# Side-chain replacements in a minibinder against a VanZ-like protein

The target was a VanZ-like domain-containing protein from Thermoanaerobaculum.

Target sequence: MGLKVVTKRQYLVLSLVLAAVYLWVGTRPRLPHALGVFPDWLGHGLAYGVLAWVLRRGMDAFVPAAIGATGHGMLLEWLQRSVPGRSAEVTDVLADALGAILGAWLVRRPW

Starting binder sequence: NDEDEEEEEEELMIEFLLGIADAAKEVAENTPDPKEKRNAEFIAEIAEVAAAYIIEERRRRRRQ

In silico complex, binder last:
């Protein structure tokens, strides 16, 4: 028996928690530019890569995980058009999609 | 059947990556904003490099 195996259901719960957290954070008014270490699109890529990775661990299916994470990112971008200090940027959507497909792909890479 | 899923996944990965690259290049060519142009160019390059890596990895696996 795998003693430290996280179940698919636990991954699905985590993915829902991450999705809710991303939605909450992304709908808050304008984020400060206190840390100029990363481009905004990189943060989008990393965030949605993590979501897709977790989602695929729970779903055990590449396409639904990649589309689901990308779809969440598109929804968030749409919602941000109505949030003060936030704007819809095409490069953010492209970064979400790129991150999601890469993150979902990385699930199958062993050490 | 796992091999079939991996083959489909790789084909979709390559298609998605090249599609993202094409979309990013179109943004870069049509934007007046130099920041957006630079970001789109980076995204396009990353997508193309990733696609090339997957194509090469698939080629090496098929020859083993």
């Amino acid at each position: 028996m795998g003693l430290k195996v996280v179940t698919k259901r636990q991954y699905l719960v985590l993915s829902l928690v991450l999705a809710a957290v991303y939605l909450w954070v992304g709908t808050r008014p304008r984020l400060p530019h206190a840390l100029g270490v990363f481009p905004d699109w990189l943060g989008h890529g990393l965030a949605y890569g993590v979501l897709a990775w977790v989602l695929r661990r729970g779903m055990d299916a590449f396409v639904p995980a990649a589309i689901g994470a990308t779809g969440h990112g598109m929804l968030l971008e749409w919602l941000q058009r109505s949030v003060p200090g936030r704007s819809a940027e095409v490069t953010d959507v492209l970064a979400d999609a790129l991150g999601a497909i890469l993150g979902a792909w990385l699930v199958r890479r062993p050490w | 059947n796992d091999e079939d899923e991996e083959e489909e996944e790789e084909e979709l990965m390559i298609e998605f990556l090249l599609g993202i690259a094409d979309a990013a290049k179109e943004v870069a060519e049509n934007t007046p904003d130099p920041k957006e142009k630079r970001n789109a160019e980076f995204i396009a390059e990353i997508a193309e490099v990733a696609a090339a890596y997957i194509i090469e990895e698939r080629r090496r696996r098929r020859r083993q």

All structures and binding outcomes described here were computed, not measured.

1. The first mutant carried L17I, in the binder's first helix, where leucine had rested against target I101. It ranked lower than its parent, the starting design, which was kept. Isoleucine reached target L98 as well as I101, but binder contacts with target A95, W105 and R109 were lost. Branching next to the backbone may have disturbed how the helix sat.

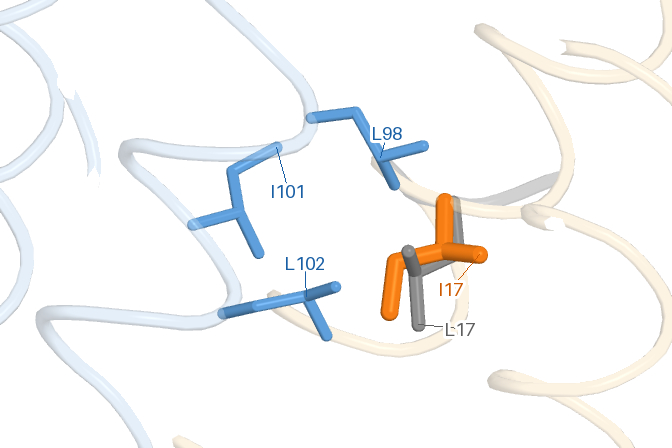
L17I beside target L98, I101 and L102, with the old side chain in gray, the new one in orange and target residues in blue. Throughout, dashed lines are the polar contacts of just the one model drawn; the text follows the consensus of the predictions, so the two can differ.

2. E9P/L17F/F42Y changed both helices. Binder E9 had formed salt bridges with target R56 and R108 and lain against F62 and W105, while the binder's L17 and F42 had touched target I101 and W41, respectively. The mutant came out far behind in the prediction, with no reliable docking position. Proline removes the charge and tends to break helices, making it a plausible but unconfirmed cause.

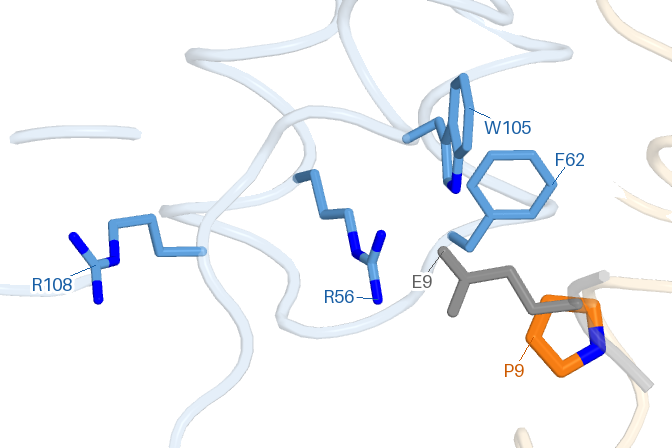
E9P with target R56, F62, W105 and R108.

3. F42I replaced a ring in the second helix that had leaned on target W41. The mutant ranked about level with the parent and was not adopted. Isoleucine also met W41, suggesting that this contact needed a nonpolar surface more than an aromatic one.

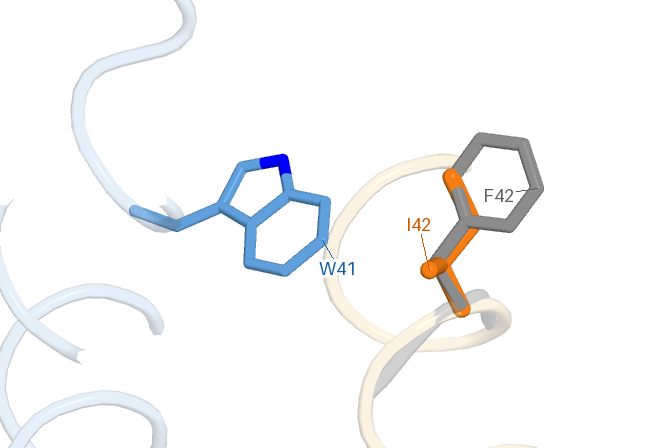
F42I next to target W41.

4. E9G/M13A/E57L altered binder E9, the partner of target R56 and R108; binder M13, nestled among target F62, I101, L102 and W105; and binder E57, paired with target R109. Predicted binding was far worse, and the placement of the binder became uncertain. Salt bridges and a large nonpolar side chain were removed together, so their effects could not be separated.

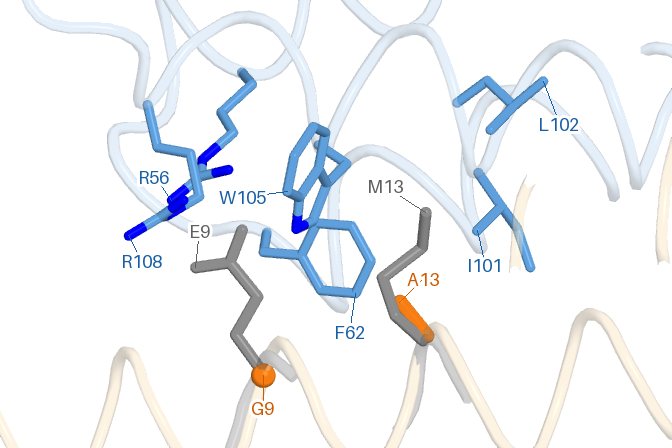
M13A and E9G with target R56, F62, I101, L102, W105 and R108.

5. E9V alone replaced the glutamate that had bridged target R56 and R108 and touched F62 and W105. It was computed to be strongly unfavorable, and no dependable bound arrangement emerged. Valine is short, uncharged and poorly suited to helices. The site probably needed a side chain long enough to cross the aromatic rings and end in a negative charge.

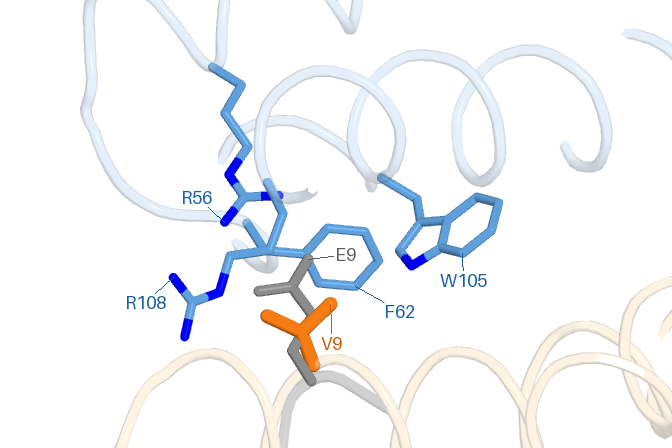
E9V among target R56, F62, W105 and R108.

6. I20M/V27M/N39M introduced methionines where binder I20 had touched target A97 and L98, binder V27 had met target V90, and binder N39 had hydrogen-bonded to target W41. The mutant ranked far lower and could not be placed with confidence. Crowding or the removal of asparagine's polar group could have been responsible.

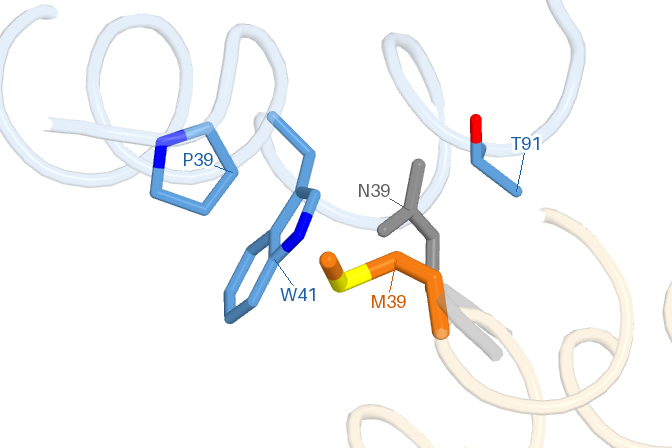
N39M, laid onto the parent's pose, with target P39, W41 and T91.

7. I20W put the largest side chain where isoleucine had sat against target A97 and L98. It was predicted to destabilize the complex severely, leaving no well-defined binding mode. The space against the target helix was probably too shallow for an indole ring.

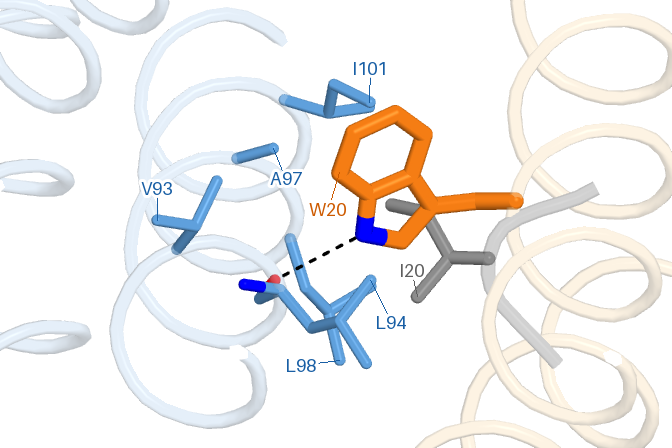
I20W facing target V93, L94, A97, L98 and I101.

8. L17R exchanged the leucine on target I101 for a charged residue. This mutant fell far behind in the prediction and lacked a credible docked structure. The surrounding target surface was nonpolar and likely offered nothing to compensate for burying a positive charge.

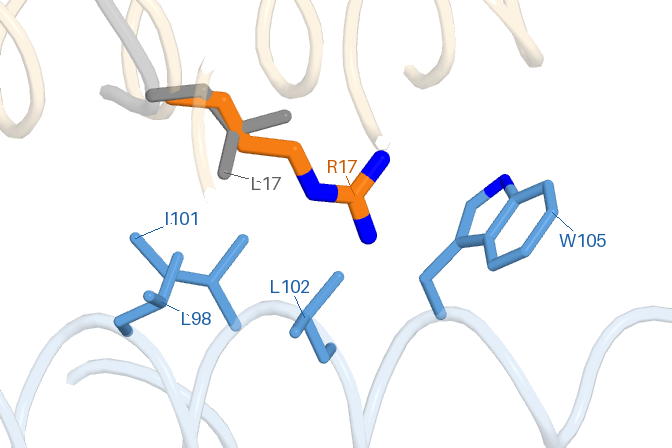
L17R near target L98, I101, L102 and W105.

9. A40V enlarged a second-helix alanine that had only grazed target T91. The mutant was predicted to bind worse, and its position on the target was uncertain. So light a contact explained little, although valine may have crowded its neighbors or weakened the helix.

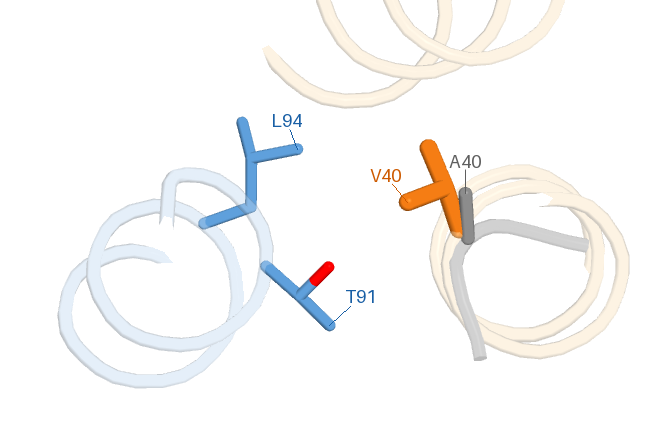
A40V with target T91 and L94.

10. E10R reversed the charge of a first-helix residue that had lain against target W105. The mutant came out far ahead in the prediction and became the parent. The contacts did not explain this: the new arginine sat near the like-charged target R108, and the salt bridge from binder E57 to target R109 disappeared, although binder I20 gained target I101. Arginine may have steadied a very acidic stretch of the binder's own helix.

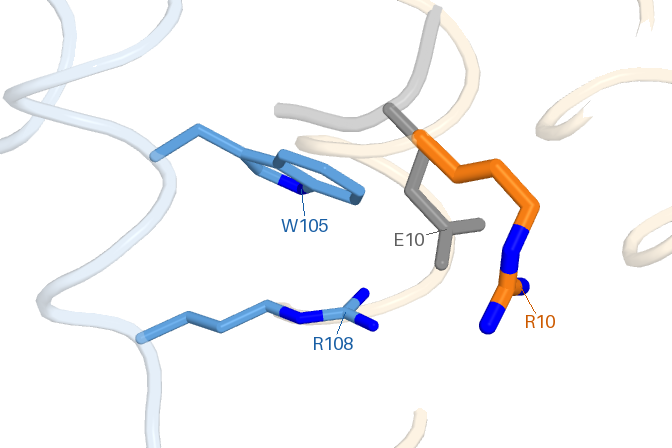
E10R beside target W105 and R108.

11. E5I/A24P/E36D changed residues with little involvement in the new parent's interface. Binder E5 had no consistent partner, binder A24 skimmed target L94, and binder E36 brushed target V90 and T91. The mutant ranked far lower, with no trustworthy placement. A proline within the first helix was the likeliest cause, though it was not tested alone.

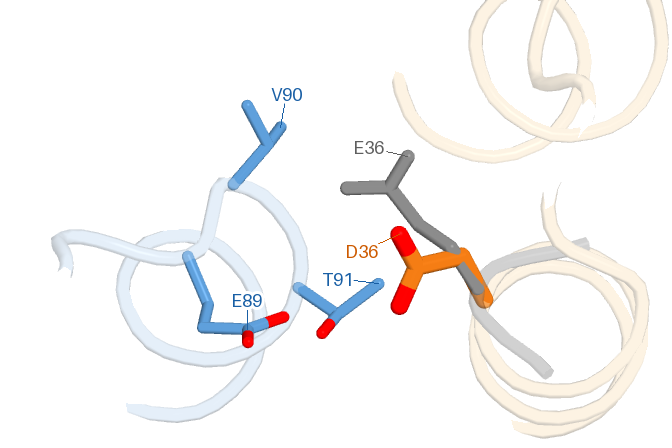
E36D near target E89, V90 and T91.

12. In E6I/E9Q/I43L, binder E6 had made no lasting target contact, binder E9 had paired with target R56 and touched F62, and binder I43 had met target W41, T91 and L94. The combination was computed to be highly unfavorable, and docking was unresolved. Glutamine keeps glutamate's length but not its charge, so the result fitted a need for an acid at position 9 without proving it.

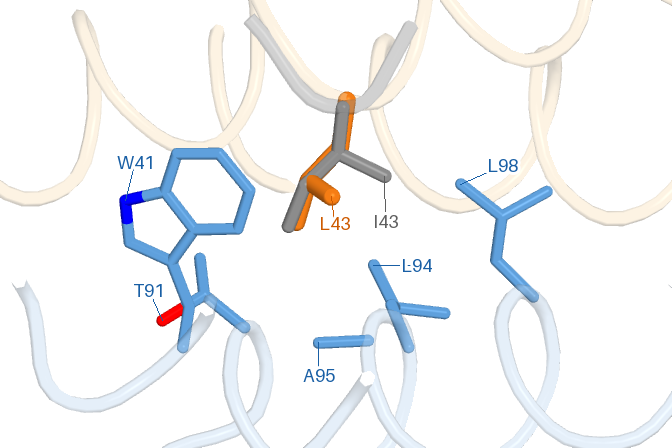
I43L with target W41, T91, L94, A95 and L98.

13. L17M/I43L/R61V replaced the leucine on target I101, the isoleucine on target W41, T91 and L94, and an arginine with no regular target partner. The mutant was predicted to bind better and became the parent. Binder M17 spanned target L98, I101 and L102, binder L43 traded target L94 for A95, and binder V61 remained without a steady contact. Binder E57 also regained target R109. Methionine's flexible reach may have helped, but no replacement could be credited individually. The presence of I43L here pointed to the other replacements as the trouble in mutant 12.

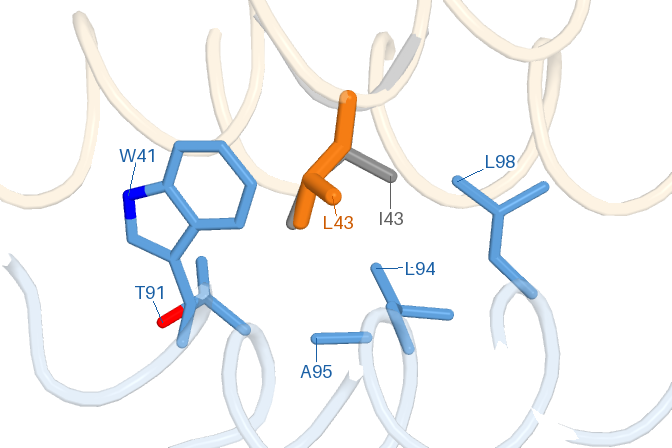
I43L surrounded by target W41, T91, L94, A95 and L98.

14. E6L removed a charge from a residue at the fringe of target R108. The ranking was essentially unchanged, and the parent stayed. Leucine made equally little contact, suggesting that this position contributed little directly.

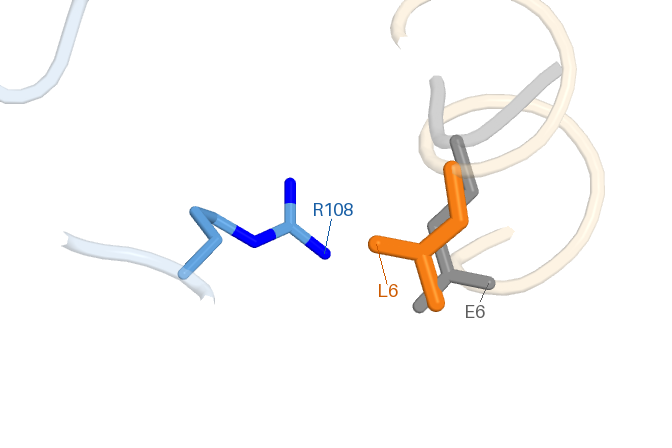
E6L next to target R108.

15. M17F substituted a ring for the methionine lying across target L98, I101 and L102. The mutant ranked far below the parent. Phenylalanine touched the same residues, but farther along the helix binder E5, E9 and L12 lost target R108, W105 and F62, respectively. The rigid ring may have levered that end of the helix away.

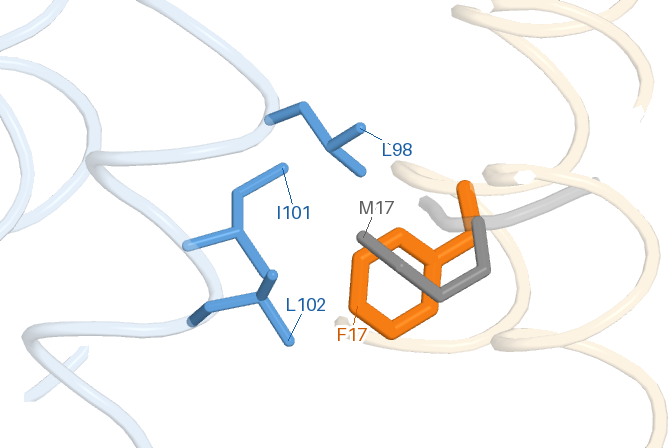
M17F against target L98, I101 and L102.

16. E5P replaced a glutamate near the binder's N-terminus that, in this parent, formed a salt bridge with target R108. It came out behind in the prediction. Proline had no stable target contact, and either the missing charge pair or a disturbed helix start could have accounted for the decline.

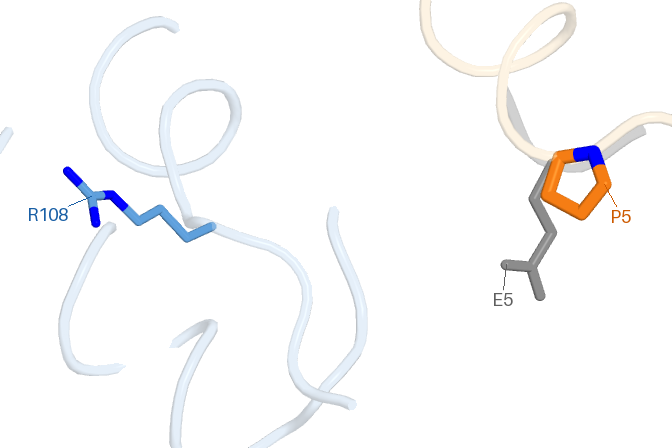
E5P with target R108.

17. F16I/I54L/E57A changed the binder's phenylalanine on target F62 and I101, its isoleucine on target W105, and its glutamate paired with target R109. The computed complex was greatly destabilized, with no convincing orientation. The R109 salt bridge had been lost without evident harm in mutants 3 and 10, so altered nonpolar packing seemed the likelier explanation.

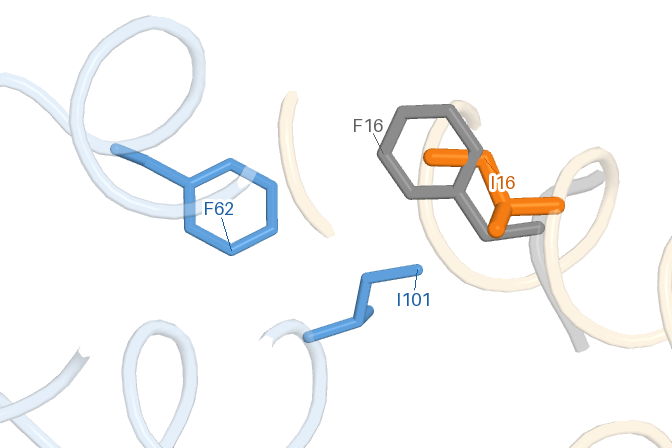
F16I beside target F62 and I101.

18. L12E/M13R/A40L altered binder L12, which had touched target F62; binder M13, which had met target F62, I101 and W105; and binder A40, at the margin of target T91. The mutant was predicted to bind much worse, and no reliable complex was obtained. Placing charges on a nonpolar patch was probably costly, though enlarging position 40 had also been unfavorable in mutant 9.

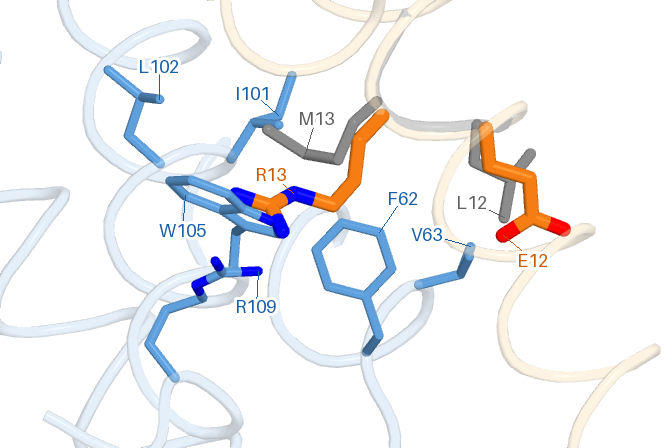
M13R and L12E, laid onto the parent's pose, with target F62, V63, I101, L102, W105 and R109.

19. M13A, on its own, shortened the methionine set between target F62, I101 and W105. The mutant ranked far lower. Alanine retained only W105, while binder E9 lost that residue and binder L12 lost target F62. Methionine had apparently filled a hollow and held its neighbors in place.

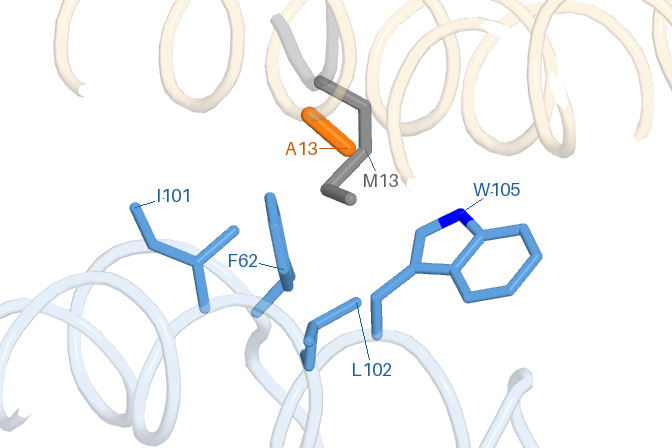
M13A with target F62, I101, L102 and W105.

The best design was mutant 13, which carried E10R/L17M/I43L/R61V relative to the start. It ranked far higher than the starting design, and its interface was predicted with confidence.

Final binder sequence: NDEDEEEEERELMIEFMLGIADAAKEVAENTPDPKEKRNAEFLAEIAEVAAAYIIEERRRVRRQ

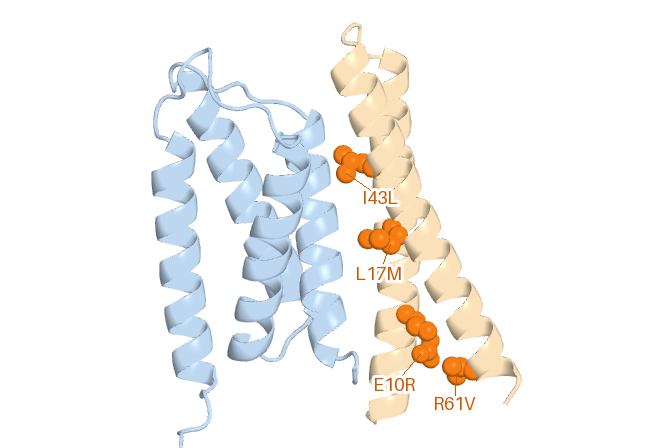
The whole final complex, with the target in pale blue, the binder in pale orange and side chains that differ from the start as orange spheres.

The predictions favored a nonpolar stripe on the binder's first helix, with L12, M13, F16, M17 and I20 covering target F62, A97, L98, I101, L102 and W105. Position 13 needed a long nonpolar side chain, position 17 did best with methionine or leucine, and position 20 suited a moderate aliphatic one. Binder V27 extended the stripe to target V90. On the second helix, binder N39 hydrogen-bonded to target W41, with binder F42, L43 and I46 gathered around the same ring, while binder Y53 and I54 met target W105.

Among charged residues, the predictions favored glutamate at binder position 9 for target R56 and at position 5 for target R108, and arginine at position 10 for reasons that remained unclear. Positions 6 and 42 each tolerated the replacement tried alone there. The predictions argued against prolines in the first helix, valine at 9 or 40, alanine at 13, tryptophan at 20, and isoleucine, phenylalanine or arginine at 17.